The site on this Actinomycetes alpha/beta hydrolase, possibly one domain of a larger protein, posed a mixed chemical problem. Nonpolar side chains on its strands and helices lay among arginines and acidic residues, so a binder had to cover greasy surface without leaving charges buried and unpaired.

Target sequence: MRAARSQVSRFTRVCAYDRPDVRVTGADVSTPRPQPHTVDLDVNDLDAMLTSLGEQKPYVIVAHSYGGLIATLYARTHPQDVAGLVMVDAVTERMTDVASPGAVKNWDASNAQTSPESREGVRLLDAFDKIEAAAPPRAVPAVVLSADKPWRVDLLPPEAKKGEQVTFDDWLESQQRLSEALGAREHITNTDSGHDIYLYQPRMVVDAIRDVVRASS

Starting nanobody, numbered sequentially along the chain: QVQLQESGGGLVAAGGSLRLSCAASGNISSGSDMGWYRQAPGKERELVASIFADDDEEYADSVKGRFTISRDNAKNTVYLAMASLKPEDTAVYYCAATQLWWFHGEDFILIWGIYWGQGTQVTVSS

Each effect below rests on a computed assessment of a predicted structure, and nothing was measured.

The first design combined G31E in CDR1 with Q99E+G105V in CDR3, two of the binder's three variable loops. The starting nanobody had no reliable placement, so its contacts were unknown. The variant's predicted bond with the target was weaker. It too lacked a dependable pose, leaving no contacts to explain the loss.

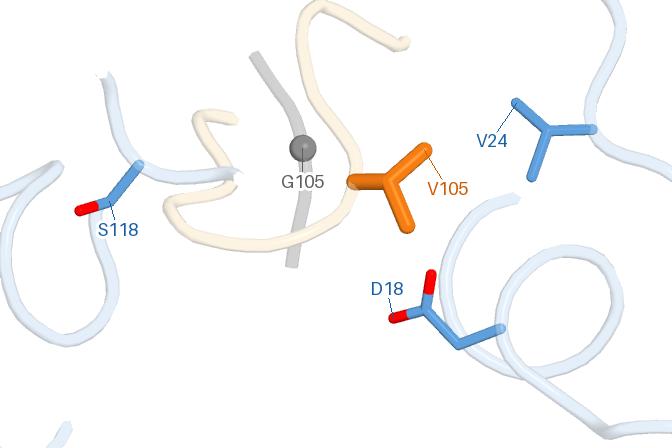
G105V, with the old side chain gray, the new one orange, and target Asp18, Val24 and Ser118 blue. Dashes in these pictures mark polar contacts in a single prediction; some don't hold up in repeat predictions, and the text doesn't count them.

W102T+H104G+D107I changed three CDR3 residues of the same starting sequence. These swaps were predicted to disfavor binding. Again no definite pose emerged, and the start remained the working design.

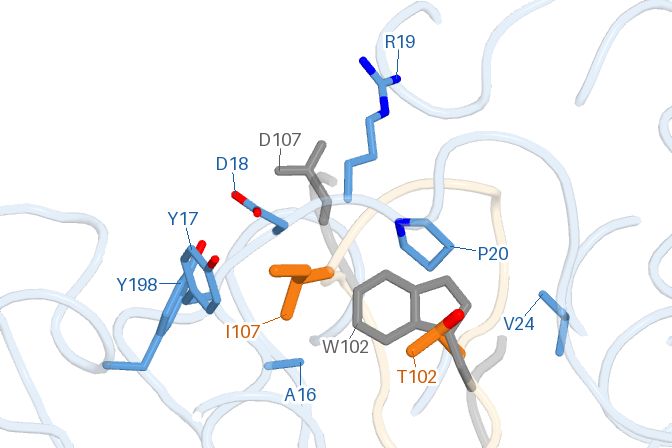
W102T+D107I with target Tyr17, Asp18, Arg19 and Tyr198.

G105S+W112L also altered CDR3 residues with no known partners. Afterward, the modelled binder held the target more tightly, and it became the working design. A pose now emerged in which binder Leu112 made a backbone hydrogen bond with target Val60 and packed against Val60 and Ile209. Binder Ser105 had no lasting contact. Leucine may have fitted this aliphatic patch better than bulky tryptophan, though neither swap was tested alone.

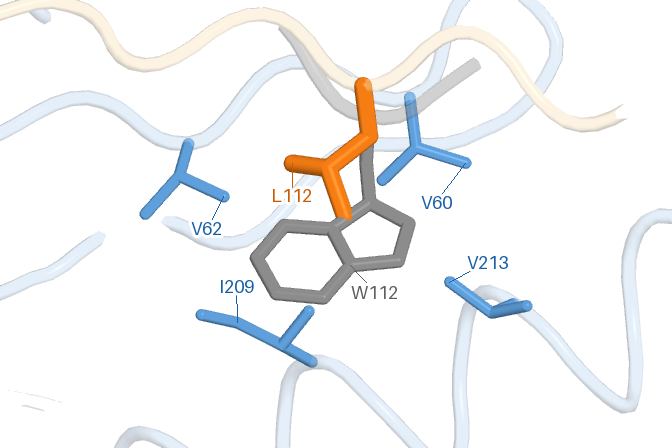
W112L with target Val60, Val62, Ile209 and Val213.

W101Y+F108M replaced two CDR3 aromatics. Binder Trp101 had rested on target Leu53 and Tyr59, and Phe108 on target His64 and Tyr198. The variant was predicted to bind about as favorably as the working design, and it was not kept. In a shifted pose, the tyrosine met target Thr25 and Leu53, while the methionine met target Tyr66 and retained a backbone bond to His64. Neither original ring seemed indispensable.

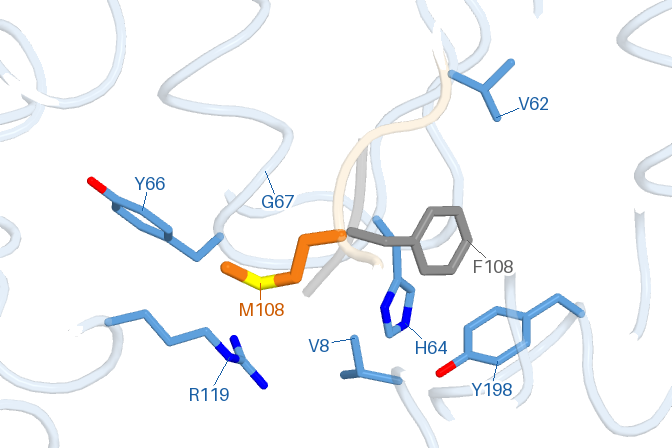
F108M with target His64, Tyr66 and Tyr198.

E58D+I114F changed Glu58 in CDR2, salt-bridged to target Arg210, and Ile114 in CDR3, which lay against target Val60 and Val213. The pair was expected to lower affinity sharply. No reliable pose survived. A ring may have been too large for the space by the valines, or the shorter acid may have contributed.

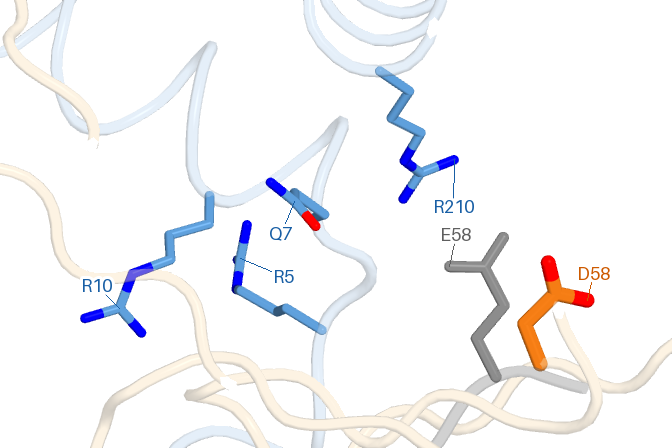
E58D with target Arg5, Arg10 and Arg210.

In F52W+L110M, the original CDR2 Phe52 had grazed target Arg10 and Arg210, while CDR3 Leu110 had packed against target Val62 and bonded to its backbone. This binder was predicted to engage less tightly than the working design. Methionine kept those contacts and tryptophan pressed on both arginines, but the pose moved and binder Trp101 lost target Tyr59. The added packing may have come at the expense of fit elsewhere.

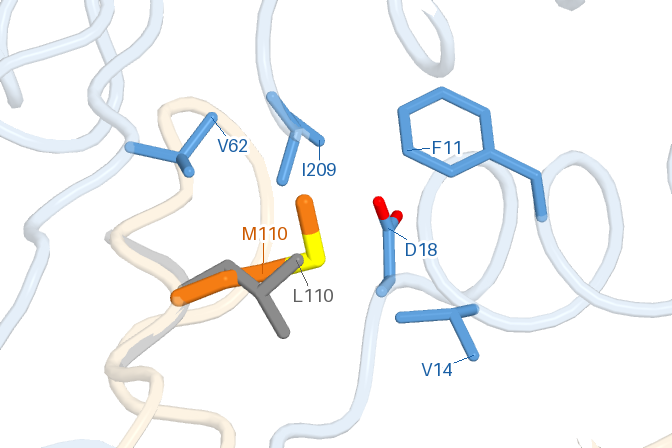
L110M with target Phe11, Val62 and Ile209.

G31I+E58D+F108M touched all three loops. Binder Gly31 had no steady partner, Glu58 paired with target Arg210, and Phe108 lay on target His64 and Tyr198. The computed bond was far stronger, and this became the working design. Binder Ile31 brushed target Thr25, Asp58 kept the salt bridge, and Met108 packed against target Phe11 and Tyr198. Binder Asn27 and Gln99 also gained contacts with target Glu55, which may have helped. No swap could be credited alone, but the tolerance of Asp58 pointed to I114F as the earlier liability.

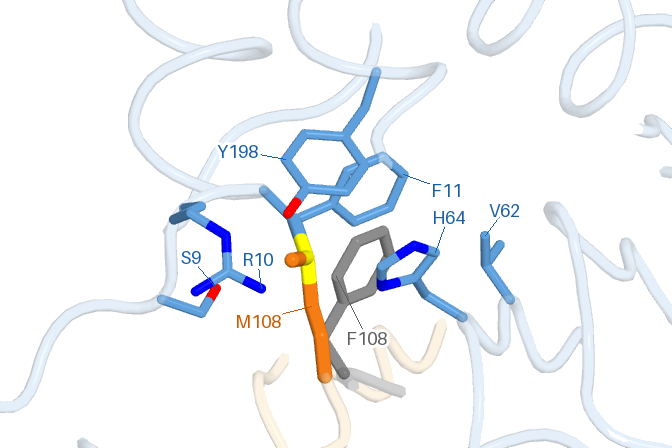
F108M with target Phe11, His64 and Tyr198.

F52Y+L112F enlarged binder Phe52, now without a steady contact, and Leu112, which sat on target Ile209. The swaps strongly disfavored predicted binding. The tyrosine reached target Arg210 and the phenylalanine added target Val62, but the binder shifted, breaking the salt bridge from its framework Glu44 to target Arg185. As with the original tryptophan, an aromatic at binder position 112 may have been too bulky.

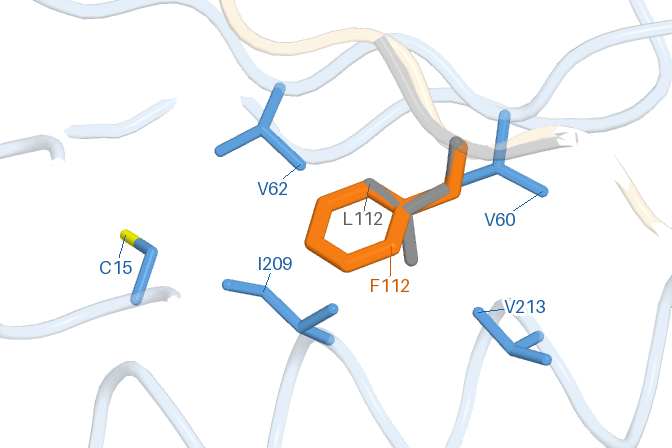
L112F with target Val60, Val62 and Ile209.

D33P+F52L+D107M changed one residue per loop, of which only binder Asp107 had a steady partner, target Tyr66. The modelled binder then held on far more loosely. The methionine met target Val8, the leucine skimmed target Arg210, and the proline found no partner. The pose shifted and polar links to target Glu55 and Arg185 disappeared, a plausible source of the loss.

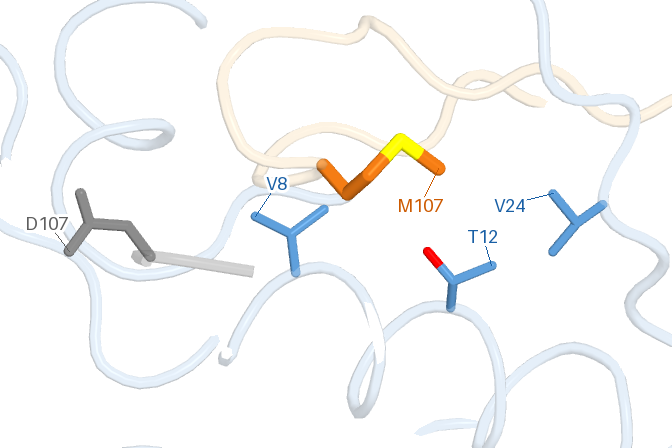
D107M with target Val8, Thr12 and Val24, the old binder overlaid on the new pose.

H104G+I111V trimmed two CDR3 residues. Binder His104 had contacted target Asp28 and Ser30, and Ile111 had nestled among target Leu46, Leu50, Tyr59 and Ile61. The variant was predicted to bind more favorably and became the working design. The valine kept all those partners but Leu46, and the glycine only brushed target Asp28. As the pose adjusted, binder Met108 gained target Tyr66 and binder Ile109 gained target Ala63. Smaller side chains perhaps let the loop settle better.

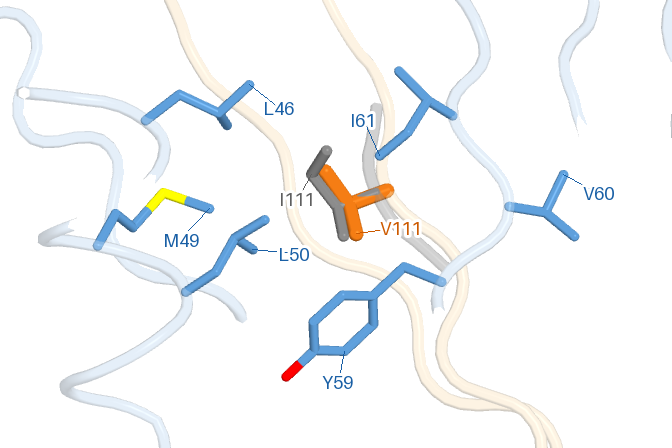
I111V with target Leu46, Leu50, Tyr59 and Ile61.

F52L+D107P replaced binder Phe52, now against target Arg19, and Asp107, now hydrogen-bonded to the backbone of target Phe11. The swaps were expected to lower affinity. The leucine made no steady contact, and the proline lay on target Tyr66 and Gly67. Losing either the ring against arginine or the acid's hydrogen bond could explain the result.

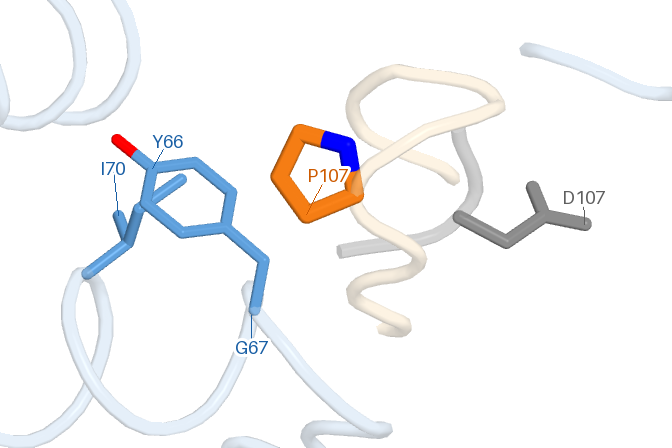
D107P with target Tyr66, Gly67 and Ile70, the old binder overlaid on the new pose.

S32L+D107P paired the same proline swap with a change to CDR1 Ser32, which had lightly touched target Val22 and Arg23. This binder was predicted to engage far less tightly. The leucine had no lasting partner, the proline grazed target His64, and a shifted pose cost links to target Glu55 and Arg185. Proline, which stiffens the backbone and lacks the acid's hydrogen bonding, was the shared suspect, though never isolated.

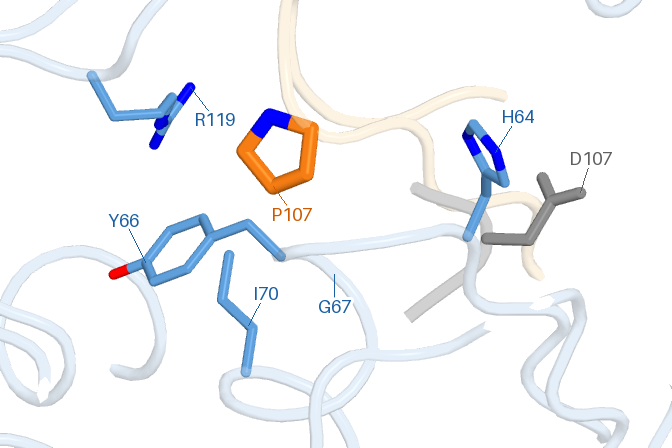
D107P with target His64, Tyr66 and Gly67, the old binder overlaid on the new pose.

L100F+W102K altered early CDR3, where Leu100 had packed against target Val24 and hydrogen-bonded to Thr25, and Trp102 had covered target Thr12 and Asp28. The variant's computed bond was weaker. The phenylalanine met target Ala16 instead, the lysine made only glancing contacts, and binder Gln99 left target Glu55. The lost hydrogen bonds and broad tryptophan surface probably mattered.

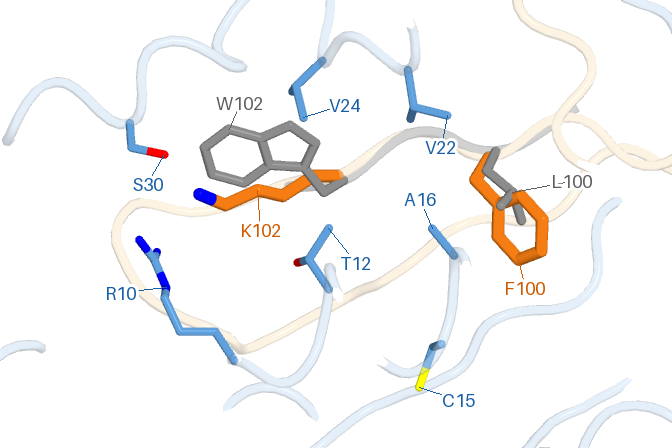
L100F+W102K with target Thr12, Ala16 and Val24.

D107S+I109W replaced the CDR3 acid bonded to target Phe11 and an isoleucine lying on target Ala63, Gly67 and Ile70. The pair strongly disfavored modelled binding. The binder took a different pose, with the serine on target His64 and the tryptophan against target Phe11, Val62, His64 and Tyr198. The large ring probably could not fit where isoleucine had been.

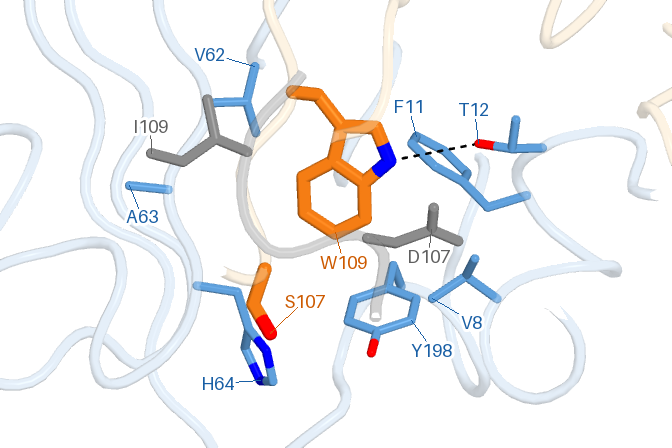
D107S+I109W with target Phe11, Val62, His64 and Tyr198.

I28A+G104E+S105Y changed CDR1 and CDR3 residues whose only contact was a light one between binder Gly104 and target Asp28. The predicted hold afterward was far looser. The alanine stayed free and the tyrosine reached target His37, Asp42 and Arg119, but the glutamate sat beside the like-charged target Asp28. Repulsion, along with a shift that cost contacts to target Glu55, likely outweighed the new packing.

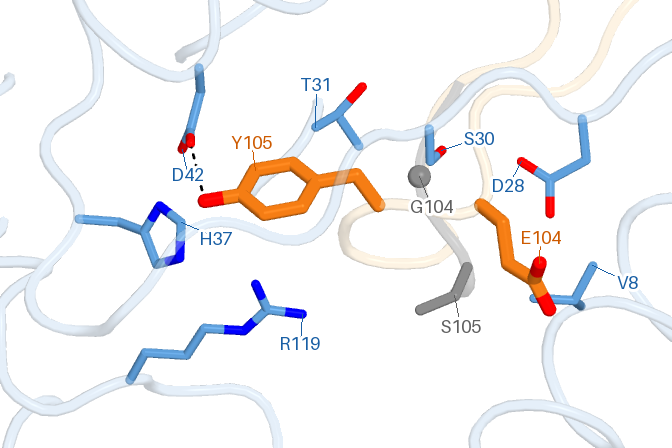
G104E+S105Y with target Asp28, His37, Asp42 and Arg119, the old binder overlaid on the new pose.

S29R+L110E put charges at CDR1 Ser29, which had skimmed target Arg23 and Thr25, and CDR3 Leu110, backbone-paired with target Val62. The variant was predicted to bind far less favorably. The arginine grazed target Asp21, while the glutamate kept the backbone bond and hydrogen-bonded to target Thr12. The pose moved and framework contacts with target Arg185 and Arg214 were lost. Stripping water from an acid beside a nonpolar strand may have been costly.

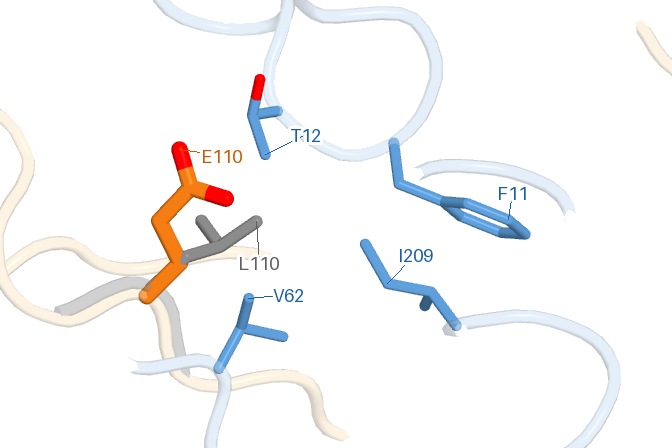
L110E with target Phe11, Thr12, Val62 and Ile209.

S105L+E106V+V111F changed three CDR3 residues. Binder Ser105 had no steady partner, Glu106 formed a salt bridge with target Arg5, and Val111 lay among target Leu50, Tyr59 and Ile61. The swaps were expected to lower affinity greatly. No dependable pose remained, so the missing charge and crowding by phenylalanine were only possible explanations.

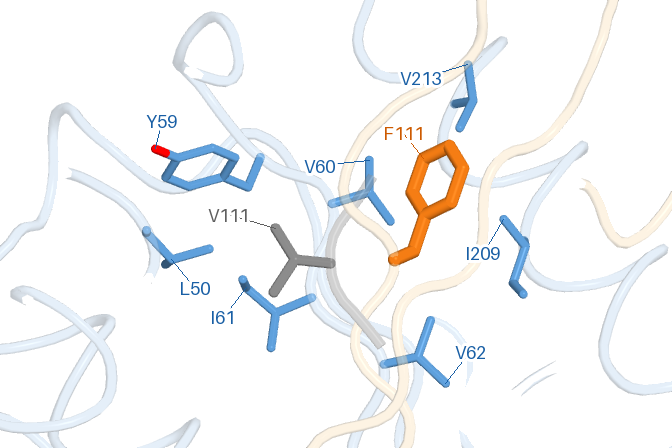
V111F with target Leu50, Tyr59 and Ile61.

The best design overall carried G31I+E58D+H104G+G105S+F108M+I111V+W112L. It was predicted to bind far better than the start, with a confidently modelled interface.

Final sequence: QVQLQESGGGLVAAGGSLRLSCAASGNISSISDMGWYRQAPGKERELVASIFADDDEDYADSVKGRFTISRDNAKNTVYLAMASLKPEDTAVYYCAATQLWWFGSEDMILVLGIYWGQGTQVTVSS

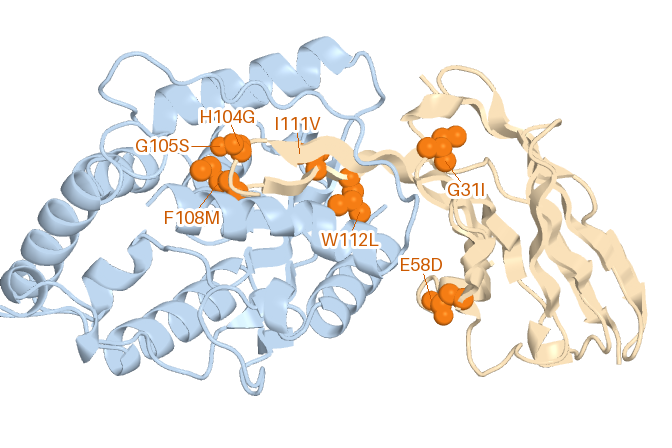
The final complex, with the target pale blue, the binder pale orange, and side chains that differ from the start as orange spheres.

The predictions favored a CDR3 that ran alongside the target's strand, with binder positions 108, 110 and 112 backbone-bonded to target His64, Val62 and Val60. This stretch suited nonpolar side chains of moderate size: binder Met108, Ile109, Leu110, Val111, Leu112 and Ile114. Aromatic bulk sat earlier in the loop, at Trp101, Trp102 and Phe103, followed by small residues at 104 and 105. Around that core, binder Glu44, Asp58 and Glu106 paired with target arginines, binder Asp107 bonded to the backbone of target Phe11, and binder Asn27, Gln99 and Tyr115 hydrogen-bonded to target Glu55.

The predictions disfavored designs with aromatics at binder positions 109, 111, 112 or 114, acids at 104 or 110, or replacements for Phe52 or Asp107. Because swaps always came in groups, these remained inferences about each position. Overall, the predictions favored preserving the strand pairing and its polar surroundings over adding local packing with a larger side chain.